Fitting a helical minibinder to a DUF2147 protein

The target is a DUF2147 domain-containing protein from unclassified Gammaproteobacteria, with the sequence: MNAKKIWISNILFLTLAMLVSPAPRSFAEDLKLDYGPVGFWKTIDDASEQPRSIIKIWEQDGKLYGKIVKVFYREGESENDLCIKCTGDNKNKPILGLMILQGFTENEGLWKNGTILDPESGNVYKAKLALKEQSQAMDVRGYIGMPLLGRTQTWVRIEDSLS

The starting design is an 87-residue minibinder: SEEEKKKKFEILKSIYKYAPELYDAGWGEEIVENLEEYMEELDDDDADKIVKKHVRVAISYFEGDDLSETLRKMDSLAEEYEEKFLN

Here is the predicted structure of the unmutated complex.
Amino acid sequence: MNAKKIWISNILFLTLAMLVSPAPRSFAEDLKLDYGPVGFWKTIDDASEQPRSIIKIWEQDGKLYGKIVKVFYREGESENDLCIKCTGDNKNKPILGLMILQGFTENEGLWKNGTILDPESGNVYKAKLALKEQSQAMDVRGYIGMPLLGRTQTWVRIEDSLS
Amino acid sequence: SEEEKKKKFEILKSIYKYAPELYDAGWGEEIVENLEEYMEELDDDDADKIVKKHVRVAISYFEGDDLSETLRKMDSLAEEYEEKFLN
Repeated sequence: MNAKKIWISNILFLTLAMLVSPAPRSFAEDLKLDYGPVGFWKTIDDASEQPRSIIKIWEQDGKLYGKIVKVFYREGESENDLCIKCTGDNKNKPILGLMILQGFTENEGLWKNGTILDPESGNVYKAKLALKEQSQAMDVRGYIGMPLLGRTQTWVRIEDSLS
Repeated sequence: SEEEKKKKFEILKSIYKYAPELYDAGWGEEIVENLEEYMEELDDDDADKIVKKHVRVAISYFEGDDLSETLRKMDSLAEEYEEKFLN
């Protein structure tokens, strides 16, 4: 039996996963263990159970931040909508591109000490993030005072923002 | 224990303090679920019976029942807890 044929057969199996894919810079990064919360996340509207937005989370200086990169518009909404209920520097900023997650730091697999902005109310809450389902889902809990006084949404990881 | 009773008192004060803000934020349904789960962790001793009463009033507040009356009753129950079990 030709050793090159056996070796090529094993390589074709592996190459299908690695080298034949012309796009997957993100595939190689997907194979690097735990991304943490970095990446793109789809949020779900509680009432309709339909997609609400896509959030991009990134790391800067050891902290996580996140912004709205897509909105699934409801009737009467548009890309020109502003955060009219926001306060301070966020008042009247466009909803699209609004930074809603700030300052999360990791401790033992949880991301804490950050805040979440709710664009519909303009309110800023303390928050924490917890990955589940092998980093394919994330519980995002916003709260006031203490975690008992909070609510949790589950966000679903997606591939890059173009979905 | 004395430490546990102090922690429960802080919970009662926090619920009272933040209830209007949480209600106005539209979080009532989620807070009710949290409070129902918290009530399951409580015992049947005299201190926890007052905590349960407070939590039931808080649930009624977040469900929109007699907002002013339920808020005042939460405050009153927190004071009763402190007086009976921390002083």

The site combines target strand residues Y125, R141, G142, Y143, G150 and R151 with a largely hydrophobic loop bearing I144, G145, M146, L148 and L149. The binder's first helix lies against the loop, and its second reaches both loop and strands. All structures and binding outcomes here are computed predictions, not measurements. Each step modifies the baseline, the best design so far.

The first step substitutes Y to E at position 18, L to I at 22, I to Y at 31 and N to P at 34. Binder Y18, L22 and I31 all touch target L149, while N34 hydrogen-bonds to the backbone of target L148 and G150. The variant is predicted to bind far worse, with no reliable docked structure. Proline cannot donate those bonds and may distort the helix, though any of the substitutions could contribute.

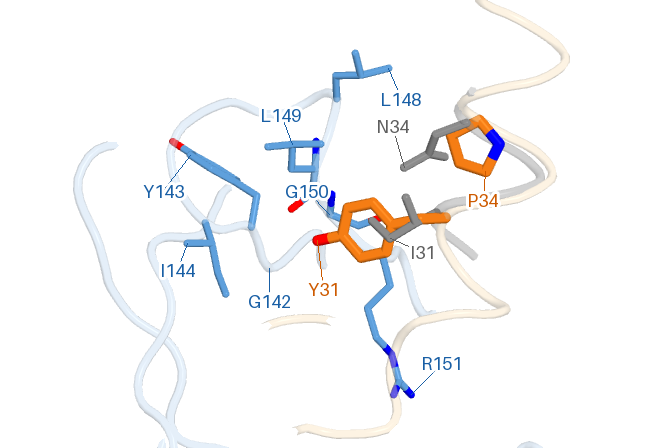
I to Y at 31 and N to P at 34 are overlaid on the baseline pose near target L148, L149 and G150, with old side chains gray, new ones orange and target residues blue. These views use one predicted model apiece and draw its polar contacts as dashes; some don't hold up in repeat predictions, and the text doesn't count them.

Step two pairs L to I at position 22, which rests on target I144 and L149, with N to K at the backbone-bonding position 34. Predicted binding is reduced. I22 keeps both neighbors and binder W27 gains target I144, but binder L35 loses target L148. K34 gives up the hydrogen bonds and sits near the positive target R141, a likely source of repulsion.

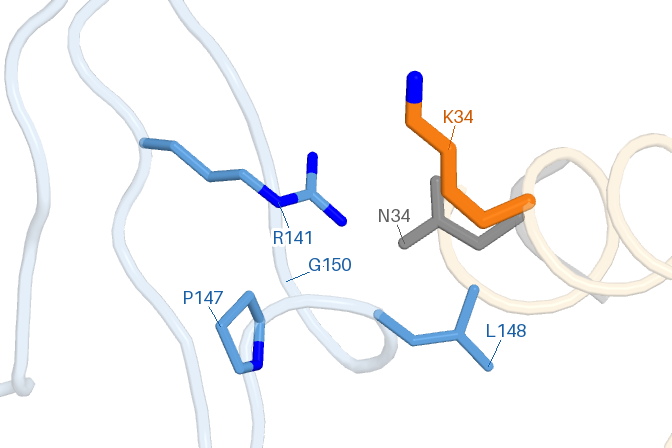
N to K at 34 is shown with target R141, L148 and G150.

Step three makes I to V at position 11, E to L at 21, E to D at 30 and N to F at 34. The old residues meet target M146, I144, R151 and the L148 and G150 backbone, respectively. This is a much poorer predicted binder, and its placement is uncertain. One plausible cause is that phenylalanine offers the target backbone no polar partner.

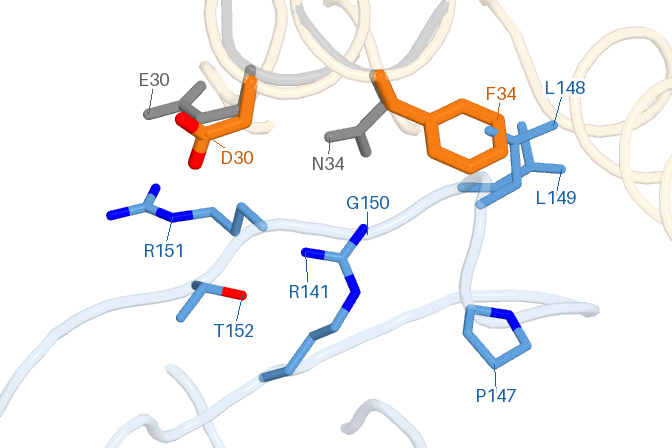
E to D at 30 and N to F at 34 are overlaid on the baseline pose near target R141, G150 and R151.

Step four brings I to Q at position 15, Y to P at 18, L to K at 22 and E to D at 30. Binder I15 grazes target L149, Y18 and L22 cover I144 and L149, and E30 meets R151. The set is predicted to diminish binding sharply, and no dependable pose emerges. Proline may bend the first helix, while glutamine and lysine probably suit the greasy loop poorly.

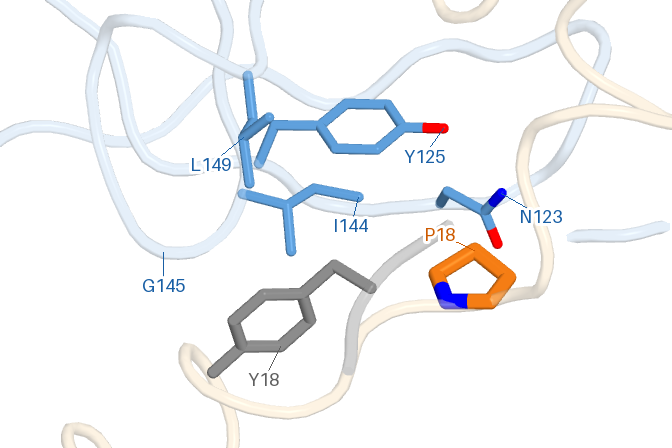
Y to P at 18 is overlaid on the baseline pose beside target I144, G145 and L149.

In step five, I to L at position 11, next to target M146, accompanies W to Y at 27. The tryptophan spreads across target Y125, G142, Y143, G150 and R151. The pair is predicted to be very harmful, leaving the binding mode unresolved. Glycines expose a flat surface that a broad indole ring may cover better than tyrosine can, although the effect of L11 cannot be separated.

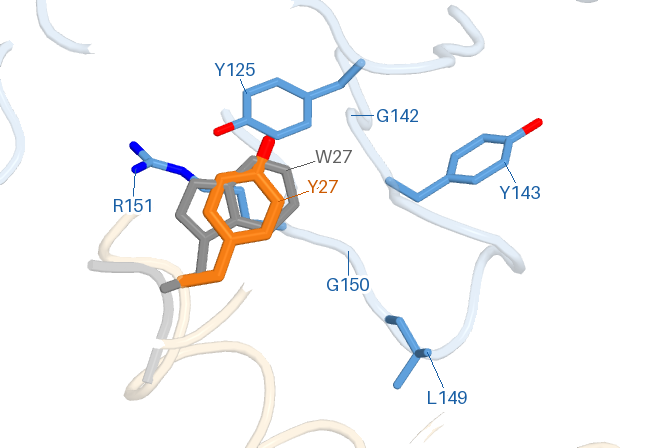
W to Y at 27 is overlaid on the baseline pose against target Y125, G142, Y143 and R151.

Step six combines I to V at position 11, again beside target M146, with I to Q at 31, which lies on target L149 and G150. Predicted binding is improved, and this variant becomes the baseline. V11 retains M146, while Q31 keeps L149 and adds a hydrogen bond to the G150 backbone. Binder I15 settles onto target L149 as Y18 leaves it, and W27 gains target I144. Glutamine probably helps by supplying both a packing surface and a polar tip, but valine may share the credit.

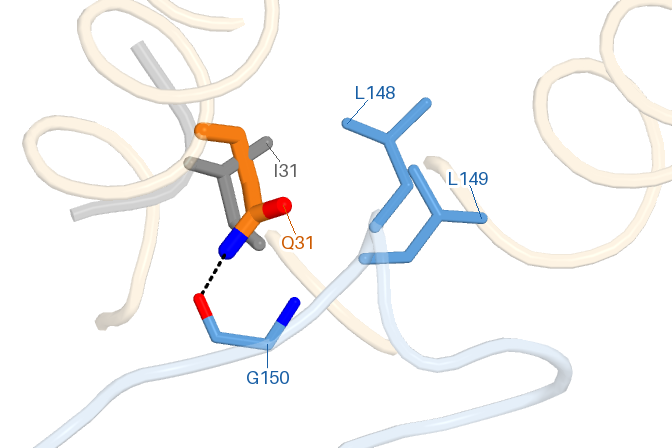
I to Q at 31 is shown with target L148, L149 and G150.

Step seven makes I to V at position 15, Y to H at 18, E to M at 21 and N to D at 34. Binder I15, Y18 and E21 line the target loop, and N34 now bonds to target R141 as well as the backbone. The design is predicted to bind much worse and cannot be placed with confidence. Aspartate might attract R141, but it lacks asparagine's hydrogen-bond donor, and the smaller V15 and H18 may loosen the packing.

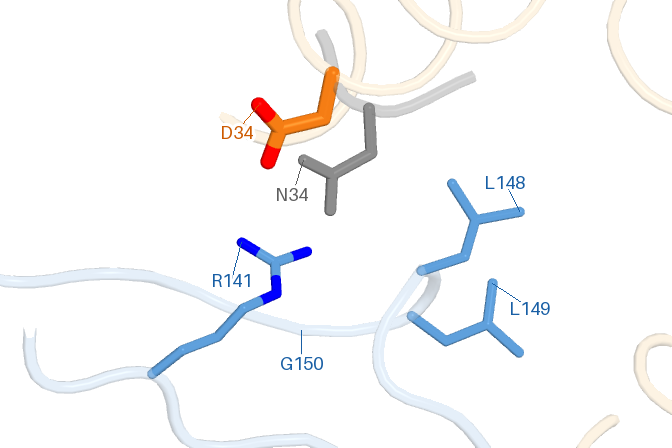
N to D at 34 is overlaid on the baseline pose near target R141, L148 and G150.

Step eight introduces S to N at position 14, E to Q at 21, E to K at 29 and E to D at 30. Binder S14 touches target M146, E21 touches I144 and E30 touches R151, while E29 has no consistent partner. Together they are predicted to boost binding, and all four enter the baseline. N14 and Q21 keep their neighbors, K29 stays free, and D30 forms a salt bridge with R151. The shorter acid may position its charge better, though its contribution is not isolated. Both V11 and D30 appeared earlier in rejected sets, so a group's outcome need not describe each member.

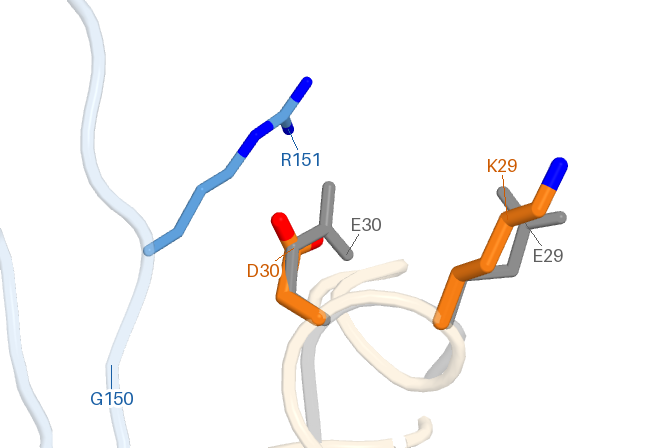
E to D at 30 and E to K at 29 are shown with target G150 and R151.

Step nine tries Y to F at position 18, over target I144 and G145, and W to K at 27, whose ring lies across the strands. Predicted binding is greatly reduced, without a trustworthy pose. Lysine probably cannot replace the broad ring, and it would bring positive charge toward target R151.

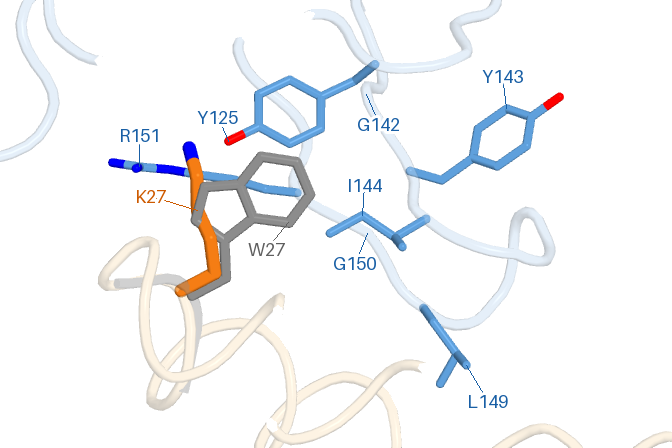
W to K at 27 is overlaid on the baseline pose near target Y125, Y143 and R151.

Step ten makes V to A at position 11, Y to F at 18, D to P at 30 and L to E at 35. Binder V11 and Y18 contact the target loop, D30 pairs with R151, and L35 only brushes L148 and L149. The result is a far poorer predicted binder with no settled orientation. Proline removes the bridging acid and may disturb the second helix, while alanine offers M146 little surface.

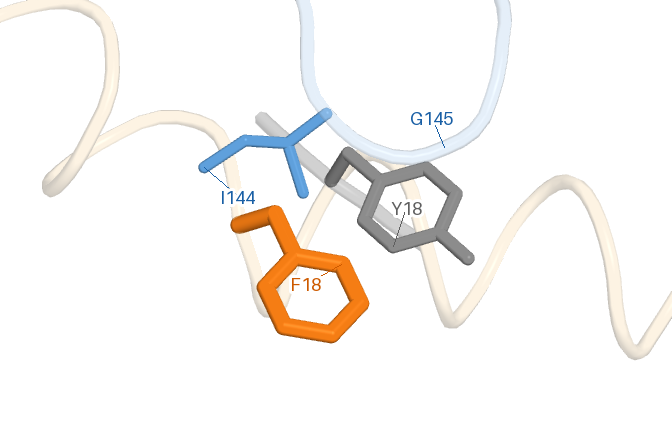
Y to F at 18 is shown with target I144 and G145.

Step eleven returns V to I at position 11, against target M146, and substitutes N to Q at 34, the partner of target R141, L148 and G150. The pair is predicted to diminish binding strongly. I11 still touches M146, and Q34 still bonds to R141 and G150, but the bond to the L148 backbone disappears. The extra methylene may misplace the amide, although this modest contact change does not fully explain so large a drop.

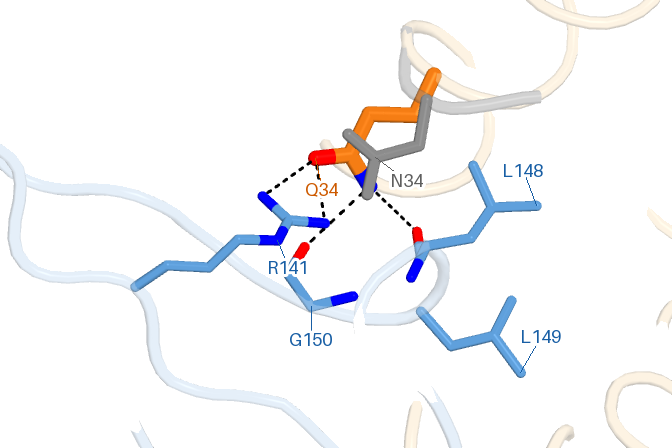
N to Q at 34 is shown with target R141, L148 and G150.

Step twelve comprises L to F at position 22, D to E at 30, N to S at 34 and L to K at 35. Binder L22 and, loosely, L35 meet the target loop, while D30 and N34 engage target R151 and R141. The variant is predicted to bind far worse, and its docking is unreliable. Serine is probably too short to reproduce asparagine's bonds, and phenylalanine may crowd the loop.

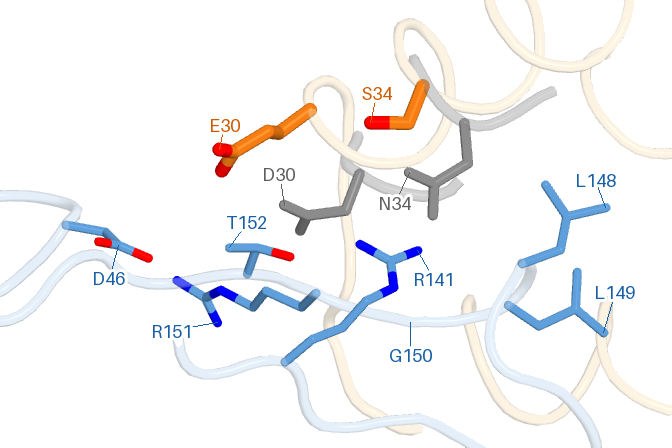
N to S at 34 and D to E at 30 are overlaid on the baseline pose near target R141, G150 and R151.

Step thirteen makes Y to R at position 18, L to V at 22, Q to K at 31 and Y to F at 38. Binder Y18 and L22 share target I144, Q31 bonds to G150, and Y38 rests on L148. These substitutions are predicted to be very harmful, with no clear pose. Less hydrophobic cover and more positive charge near an arginine-bearing site could both contribute.

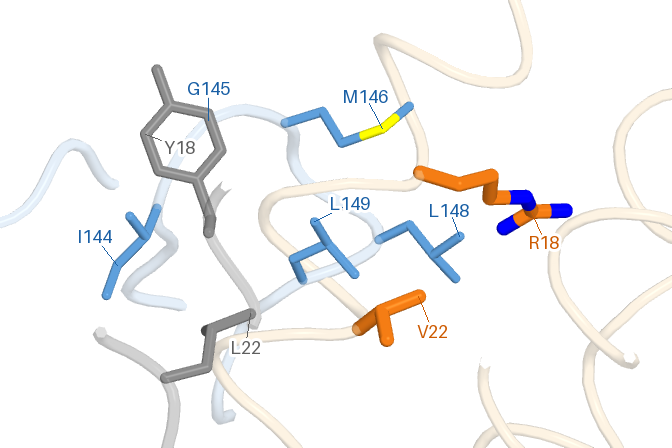
Y to R at 18 and L to V at 22 are overlaid on the baseline pose beside target I144, G145 and L149.

Step fourteen takes I to V at position 15, against target L149, and Y to L at 18, against target I144 and G145. Predicted binding is sharply reduced, and the complex is poorly defined. Both replacements are hydrophobic but smaller, suggesting that size and shape matter along this loop.

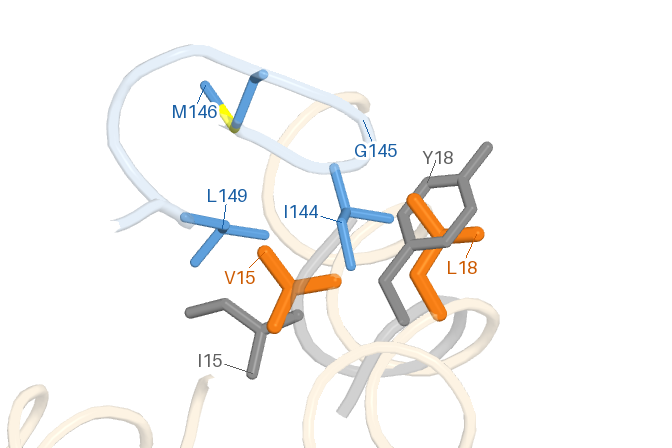
Y to L at 18 and I to V at 15 are overlaid on the baseline pose near target I144, G145 and L149.

Step fifteen introduces Q to R at position 21, L to E at 22, D to G at 30 and L to P at 35. Binder Q21 and L22 touch target I144, D30 bridges to R151, and L35 skims the loop. This is a much poorer predicted binder, lacking a credible placement. Glutamate would press a charge against nonpolar residues, while glycine and proline may weaken the second helix.

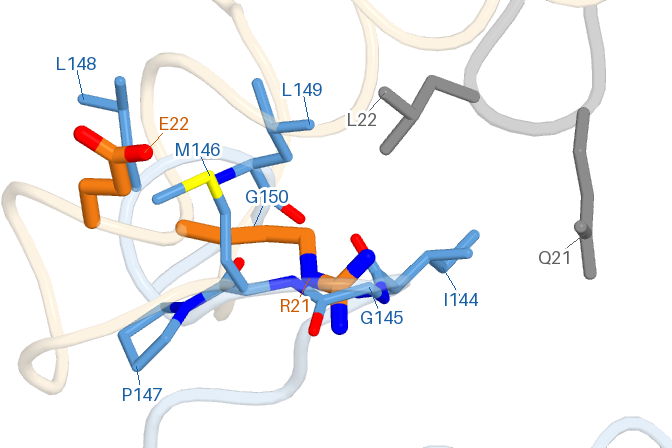
L to E at 22 and Q to R at 21 are overlaid on the baseline pose beside target I144 and L149.

Step sixteen makes D to K at position 30, N to Q at 34, L to M at 35 and Y to K at 38. Binder D30 and N34 engage the target arginines, L35 lies at the edge of contact, and Y38 covers target L148. The design is predicted to bind far worse, with no convincing pose. Reversing the charge opposite R151 is a likely liability, as is removing the ring from L148.

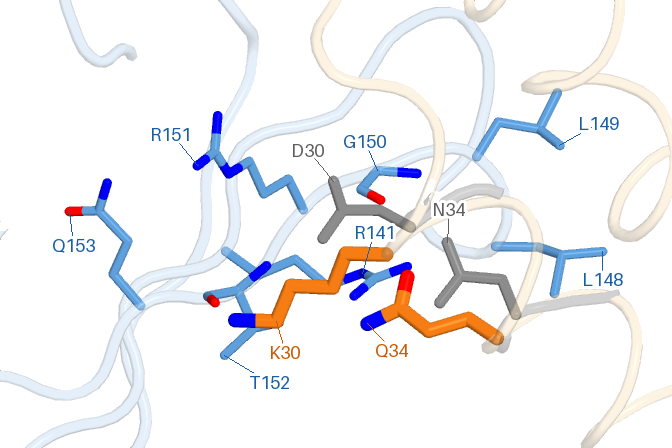
N to Q at 34 and D to K at 30 are overlaid on the baseline pose near target R141, G150 and R151.

The best design is the one from step eight, carrying V11, N14, Q21, K29, D30 and Q31. It is predicted to bind far better than the start, with a confidently modelled interface. Its sequence is: SEEEKKKKFEVLKNIYKYAPQLYDAGWGKDQVENLEEYMEELDDDDADKIVKKHVRVAISYFEGDDLSETLRKMDSLAEEYEEKFLN

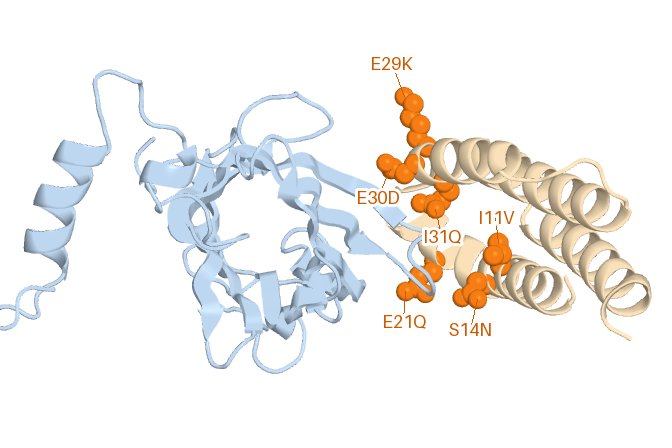
The final complex shows the target in pale blue and the binder in pale orange, with side chains that differ from the start as orange spheres.

Against this target, the predictions favor nonpolar cover for the loop and well-placed polar groups beside the strands. Binder V11, I15, Y18, L22 and Y38 supply the cover, with the neutral amides N14 and Q21 alongside. The broad ring of W27 spans the strand surface. Position 30 favors a short acid facing target R151, position 31 a glutamine reaching the G150 backbone, and position 34 an asparagine linking R141 with the L148 and G150 backbone.

Every variant that replaces binder Y18, W27 or N34 is a poorer predicted binder, although none tests such a substitution alone. The predictions likewise disfavor prolines in the contact helices, smaller or charged residues at positions 15, 18 and 22, and positive charges directly facing target R141 or R151.